This site poses a problem of mixed chemistry. The target, a carrier domain-containing protein from an Acidobacteriota bacterium, presents leucine, valine, methionine and phenylalanine side chains among many aspartates and glutamates. A binder, here a nanobody, has to cover the oily surface while accommodating negative charges that are costly to pull out of water.

Target sequence: MHECNAKDLRDFLNLYLAEKLQADGRSFPDDFGDSCDLLLSGVIDSLGLVELMTALQERCGREIDFDALDPEQMTKVGPLCDFVADQMERFPSSEKLAISGGSLLA

Starting nanobody: EVQLVESGGGLVRAGGSLRLSCAASLRTPNLRVIFMGWFRQDPGKEREFVAAISSKKGKTSYPDSVKGRFTISKDNARNAVYLQMNNLKPEDTAVYYCAVFGQIRGELPIQIYWGQGTQVTVSS

Predicted complex (target, then binder):
């Protein structure tokens, strides 16, 4: 079971980005941190953002309602991780619905 | 299916204005649009973020390089997104791409859809 609190997500994101940057022969910007905008800083490009958002959902095992997050916050490390962690708190992993036709769940 | 068609590019002198349009056909079942936006690309460089507008709330985002000069807007009835570009500078010269970030409900991968691009050239 994957832990998806804000710290776990920051650790995951840091590892994920380190691997991507290394493959491109690049390093983290000196001011990397919660306020770093991943897209504006050039850490990722548009495809990289799509891949990161997908990786976050795969890490947490569920869809995240990204359309509730403002575009300016979606590309920043801190706000993105906090938003995903908040979504996970609202819908703990034990609430996953696996069957639609034969089961009755609220 | 998703199809994005840009228009409105061209040649303009520095200090001028252009308005880009993007017509979107979003006929994919269960597609939830996260945001729509504009990116631009110089030859030999990566695509650079220019503007975004959220699907539901209409919130906008811009880098400092264009803030105050560029305005993104949308027309939900026509599935269209616009970029008003004022006080253009030679460094704004690029191919401008319309983009849609979306998700098919029931699937984990996030999707990005691109238009073909429209050239903007700003002469000094």
């Amino acid at each position: 079971m994957h832990e998806c609190n804000a710290k776990d997500l920051r650790d995951f994101l840091n590892l994920y980005l380190a691997e991507k940057l290394q493959a491109d022969g690049r390093s983290f910007p000196d001011d990397f941190g919660d306020s770093c905008d991943l897209l504006l800083s050039g850490v990722i490009d548009s495809l990289g953002l799509v891949e990161l958002m997908t990786a976050l959902q795969e890490r947490c095992g569920r869809e995240i309602d990204f359309d509730a997050l403002d575009p300016e916050q979606m590309t920043k490390v801190g706000p993105l991780c906090d938003f995903v962690a908040d979504q996970m708190e609202r819908f703990p992993s034990s609430e996953k619905l696996a069957i639609s036709g034969g089961s009755l769940l609220a | 299916e998703v199809q994005l068609v840009e228009s409105g590019g061209g040649l303009v002198r520095a200090g001028g204005s252009l308005r880009l349009s993007c017509a979107a056909s979003l006929r994919t079942p269960n597609l939830r649009v996260i945001f729509m936006g504009w990116f631009r690309q110089d030859p030999g460089k990566e695509r650079e973020f220019v503007a975004a507008i959220s699907s539901k709330k209409g919130k906008t985002s811009y880098p400092d390089s264009v803030k105050g000069r560029f305005t993104i807007s949308k027309d939900n009835a026509r599935n269209a997104v616009y970029l008003q570009m004022n006080n253009l500078k030679p460094e704004d010269t690029a191919v401008y791409y319309c983009a849609v970030f979306g998700q098919i409900r029931g699937e984990l991968p996030i999707q990005i859809y691109w238009g073909q691009g429209t050239q903007v050239t700003v002469s000094s």

None of these binders has been made or assayed, and every structure and outcome is computed. Residues are numbered sequentially along each chain, without an antibody numbering scheme. Each variant is compared with the parent sequence, meaning the best design up to that point.

What does G106->P do in the binder's CDR3 loop?

Prediction: The variant ranks far lower. G106 hydrogen-bonds through its backbone to target E63, whereas the proline version cannot be placed on the target with confidence. Proline has no backbone NH and restricts how the chain bends, and either property could disrupt this part of the loop.

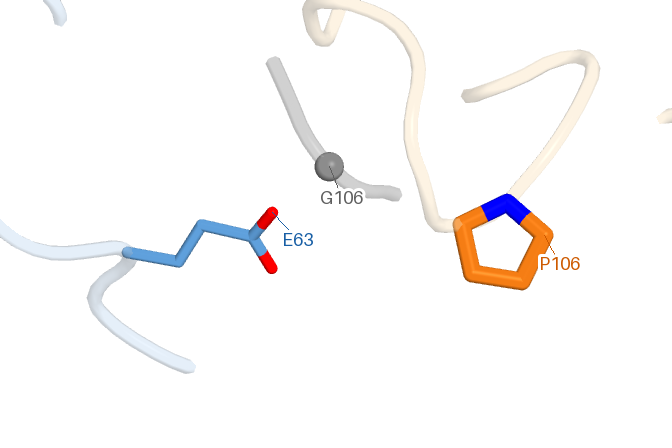
G106->P near target E63, with the variant overlaid on the earlier design's pose, the old side chain in gray, the new one in orange and the target in blue. These views use one predicted model apiece and draw its polar contacts as dashes; the text follows the consensus of the predictions, so the two can differ.

How does I110->L, a swap between isomers in CDR3, fare?

Prediction: It ranks lower. The binder's I110 rests against target V50, M53 and F66, with a backbone hydrogen bond to T54. Leucine keeps all of this except the contact with V50. Its branch lies one carbon farther from the backbone, which probably suits this hydrophobic patch less well.

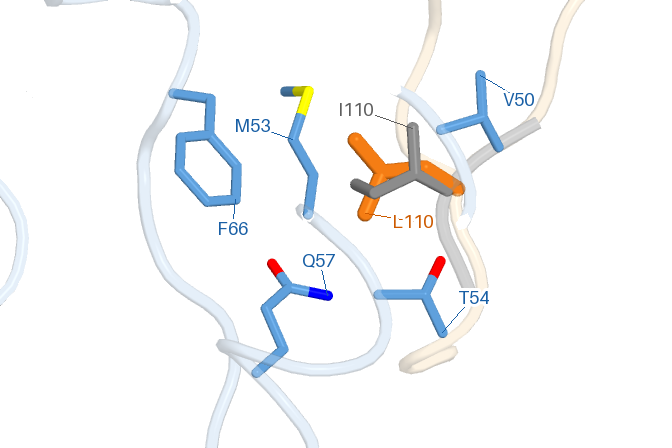
I110->L with target V50, M53, T54, Q57 and F66.

What happens when Q103->N shortens an amide side chain in CDR3?

Prediction: This variant ranks higher and becomes the parent sequence. Q103 hydrogen-bonds to target Q57, while N103 bonds to target E63 instead. The binder's R32 takes up a hydrogen bond to Q57 and gives up its salt bridge with target D65. The shorter amide may allow a better arrangement of polar partners, so the benefit could extend beyond the edited residue.

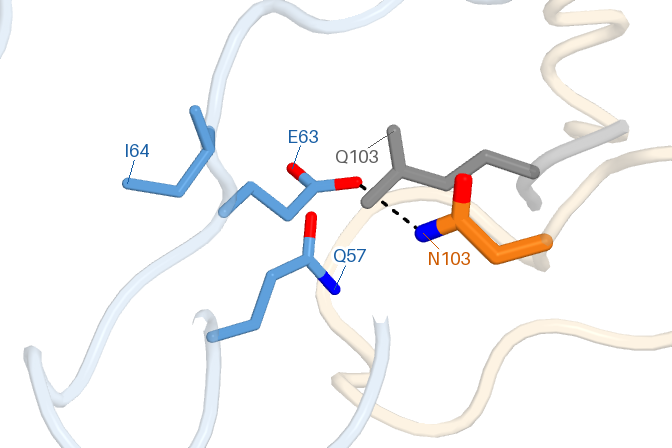
Q103->N with target Q57, E63 and I64.

What comes of K57->R in the binder's CDR2?

Prediction: The ranking is essentially unchanged, so lysine stays. K57 has no lasting contact with the target, while arginine reaches target A68 and forms a salt bridge with D70. An ion pair at the rim may gain little once the loss of water and side-chain freedom is paid for.

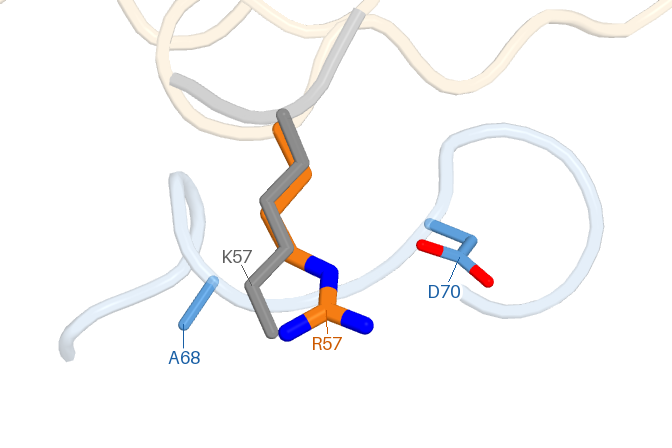
K57->R with target A68 and D70.

How does I110->L play out with N103 in place?

Prediction: It ranks lower here too. Leucine keeps target M53, Q57 and the backbone bond to T54, and adds side contact with T54, but loses V50 and F66. The binder's I34 shifts from target M53 to D67, and its F101 picks up M53. Both leucine variants lose V50, which suggests that isoleucine's shape matters on that side of the patch.

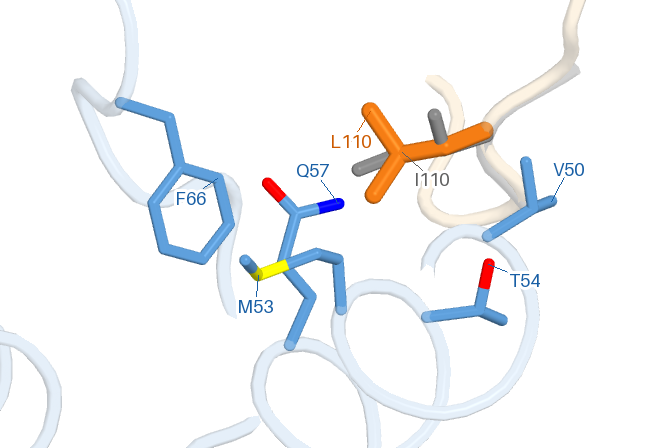
I110->L in the N103 background, with target V50, M53, T54, Q57 and F66.

What if N103->Y puts an aromatic ring at this CDR3 position?

Prediction: The result ranks far lower. N103 hydrogen-bonds to target E63, but with tyrosine no reliable binding arrangement emerges. Asparagine outranks both glutamine and tyrosine, so this spot seems to favor a compact polar side chain.

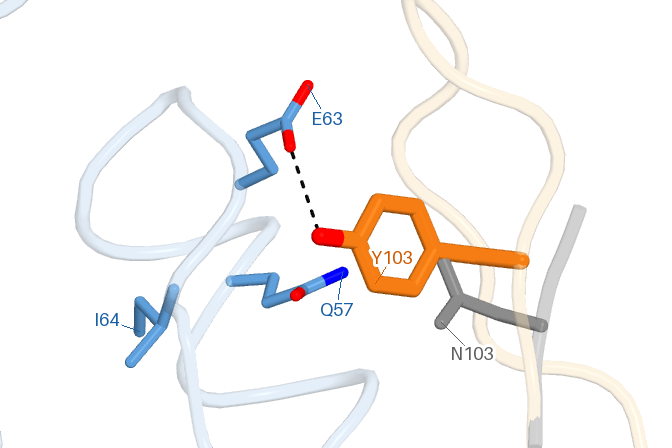
N103->Y with target Q57, E63 and I64.

What is the effect of removing a CDR2 charge with K56->S?

Prediction: The variant ranks about level with the parent sequence and is not kept. K56 lies against target D67 and forms a salt bridge with it, whereas serine hydrogen-bonds to the D67 backbone. The binder's R32 also loses its salt bridge to D67. Either the new bond compensates, or ion pairs with this aspartate contribute little.

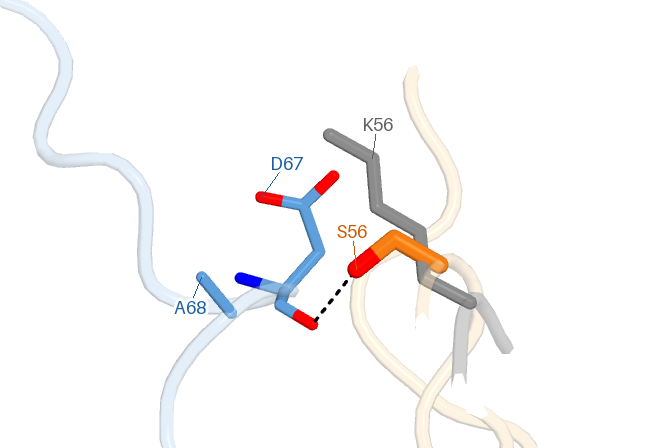
K56->S with target D67 and A68.

And what of adding a charge to CDR3 with P109->R?

Prediction: The ranking hardly moves, and proline remains. Both side chains only graze target T54, although the binder's R105 gains a salt bridge with target E63 in the variant. Position 109 appears to tolerate a very different side chain because it makes so little contact.

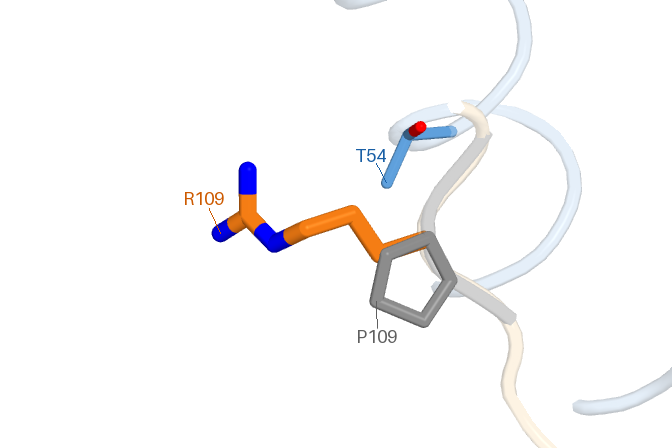
P109->R with target T54.

How does the design respond to L31->F in CDR1?

Prediction: It ranks much as before, so the edit is set aside. Neither residue holds a steady contact with the target, and the ring presumably has nothing to cover. Elsewhere, binder I110 loses target F66 and binder I112 loses target S46, without evident cost.

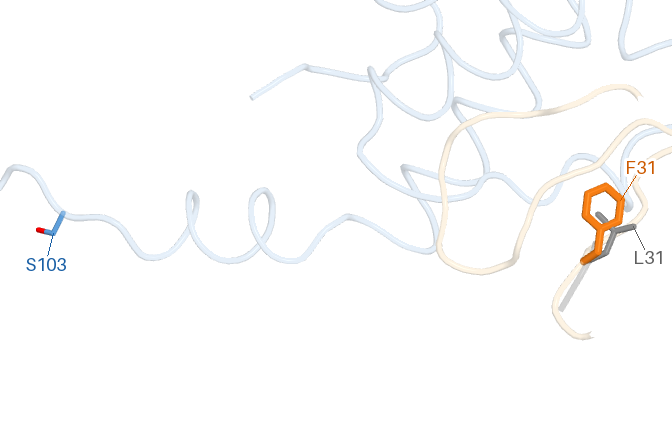
L31->F with target S103.

What follows from I34->W, a larger hydrophobic residue in CDR1?

Prediction: This variant ranks far lower. I34 nestles against target M53, F66 and M74. Tryptophan keeps F66 but exchanges the methionines for the acidic D65 and D67. Binder I110 gains contact with target T54, while binder R32 loses its hydrogen bonds to target Q57 and the I64 backbone, along with its D67 salt bridge. The indole is probably too large for this spot and disturbs the neighboring polar network.

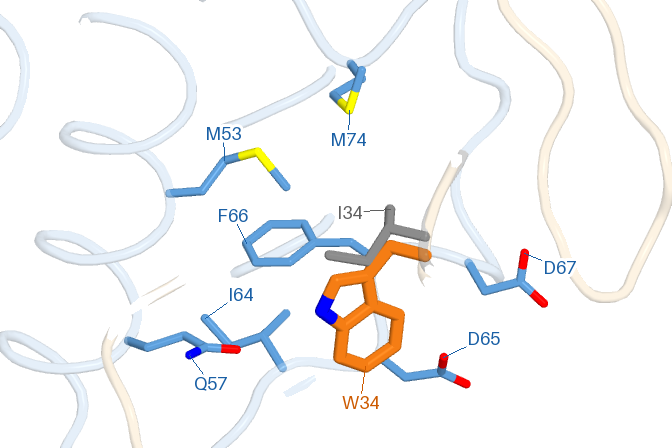
I34->W with target M53, Q57, I64, D65, F66, D67 and M74.

Where does A52->V in CDR2 leave the design?

Prediction: It ranks lower. Alanine and valine both touch target P71, so the extra bulk finds no new partner. Binder K56 gains a salt bridge with target D65, and R32 loses the one with D67, though that loss is tolerated in the K56->S variant. Crowding near P71 is plausible, but the contacts do not settle the cause.

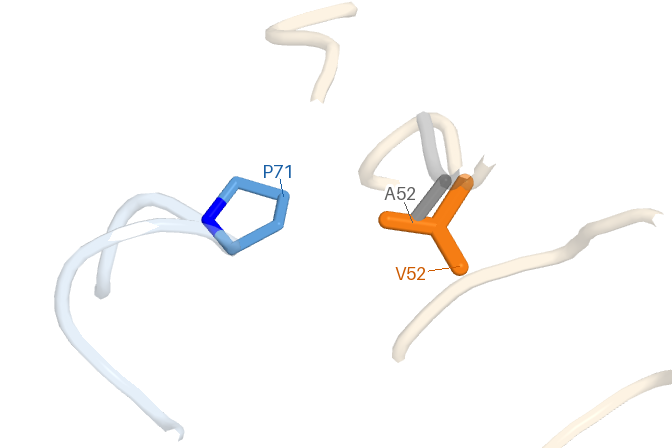
A52->V with target P71.

What difference does S55->G make in CDR2?

Prediction: The two sequences rank about equally, and serine is retained. Neither residue engages the target consistently, so the hydroxyl seems to do little for the interface.

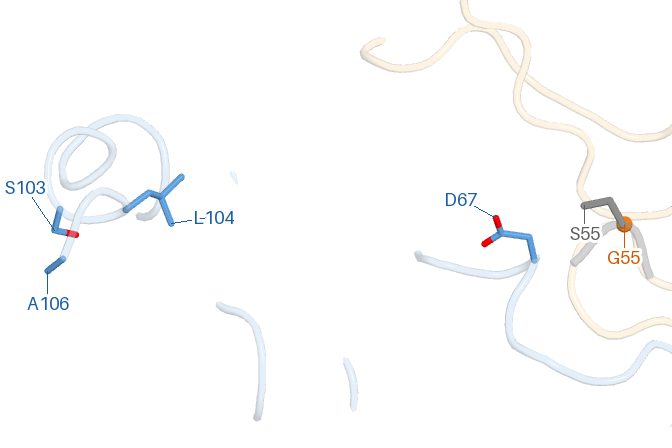
S55->G with target D67, S103, L104 and A106.

What happens when K59->Y trades a CDR2 charge for a ring?

Prediction: The variant ranks lower. Lysine and tyrosine both lie against target D70, and the binder's framework residue F49 loses its contact with target L40. A flexible, positive side chain may suit the acidic neighbor better, although K59 forms no salt bridge and the explanation is uncertain.

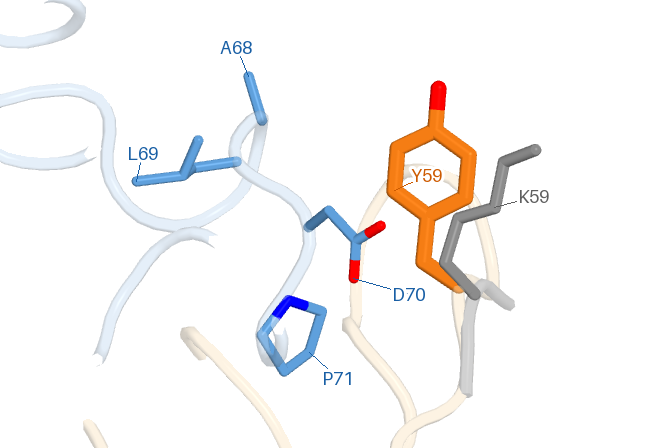
K59->Y with target A68, L69, D70 and P71.

What does the smaller side chain of F101->V do in CDR3?

Prediction: The ranking holds roughly steady, and phenylalanine stays. F101 covers target L49 and V50, while valine reaches only V50. Binder A52 also loses target P71, and binder I112 loses target S46. A modest hydrophobic contact with V50 may be all this position needs.

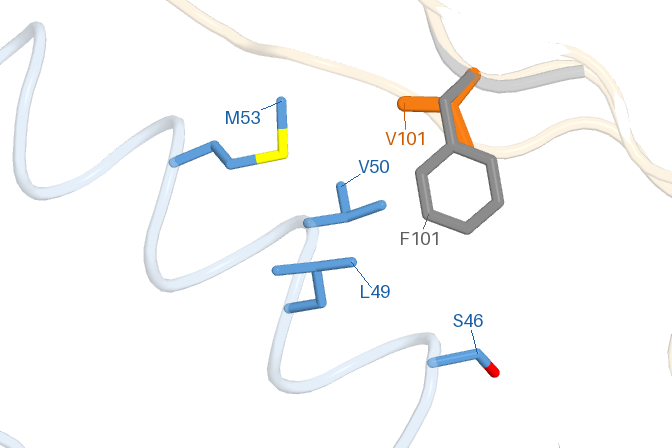
F101->V with target S46, L49, V50 and M53.

How does S61->H in CDR2 compare?

Prediction: It ranks higher and is carried forward as the parent sequence. Serine touches target P71 and E72. Histidine keeps both, extends to L40 and hydrogen-bonds to D37 and T75, while the binder's F35 gains contact with target L49. An imidazole can both cover nonpolar surface and form hydrogen bonds, which likely suits this mixed corner of the site.

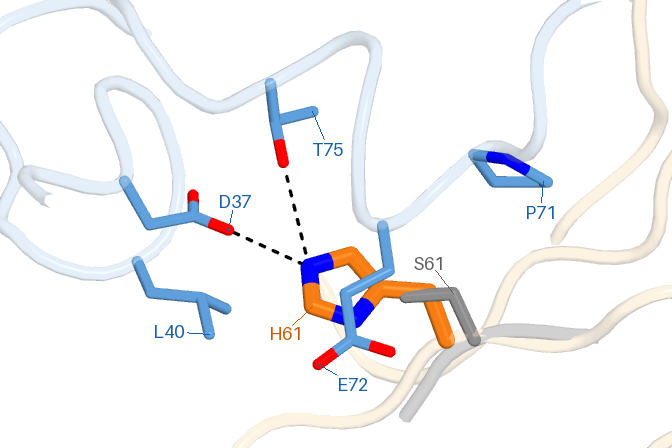
S61->H with target D37, L40, P71, E72 and T75.

What is the result of R32->G in CDR1?

Prediction: The design ranks far lower, and the model finds no convincing placement for it. In the parent sequence, R32 forms salt bridges with target E63 and D67 and hydrogen-bonds to Q57 and the I64 backbone. Glycine can supply none of these side-chain interactions and may also loosen the loop. The arginine appears to anchor this polar region.

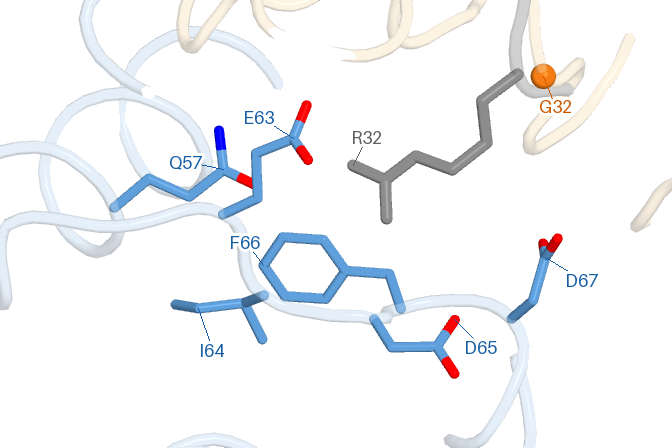
R32->G with target Q57, E63, I64, D65, F66 and D67.

The best design overall carries Q103->N + S61->H. It ranks far higher than the starting nanobody, and its interface is predicted with confidence.

Final nanobody: EVQLVESGGGLVRAGGSLRLSCAASLRTPNLRVIFMGWFRQDPGKEREFVAAISSKKGKTHYPDSVKGRFTISKDNARNAVYLQMNNLKPEDTAVYYCAVFGNIRGELPIQIYWGQGTQVTVSS

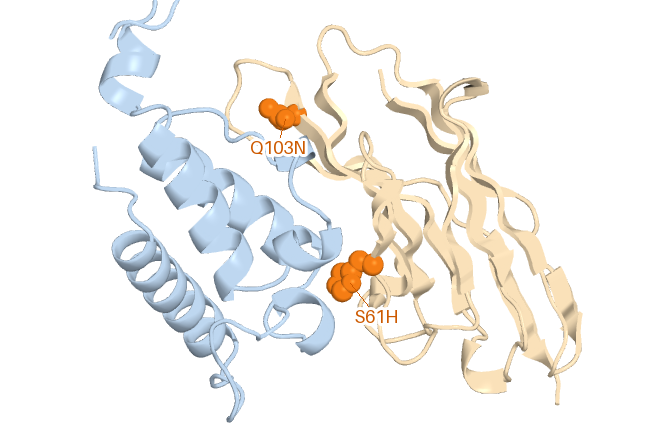
The whole final complex, with the target in pale blue, the binder in pale orange and the side chains that differ from the start as orange spheres.

For the target's hydrophobic center, the predictions favor closely fitting aliphatic side chains: binder I34 against M53, F66 and M74, and binder I110 against V50, M53 and F66. Binder F35, F49, L108 and I112 extend the modelled interface, though no variant tests them. At binder position 101, valine does about as well as phenylalanine.

Around target Q57 and E63, the predictions favor a long, positive hydrogen-bond donor at binder position 32, a short amide at 103 and glycine at 106, whose backbone meets E63. Near target D37, L40 and T75, they favor histidine at binder position 61, where it can both pack and hydrogen-bond.

They argue against large rings at binder positions 34, 59 and 103, extra bulk at 52, leucine at 110, proline at 106 and stripping the side chain from 32. Despite the acidic surface, a salt bridge is no guarantee of better predicted binding: gaining one at binder position 57 or losing one at 56 leaves the ranking about the same.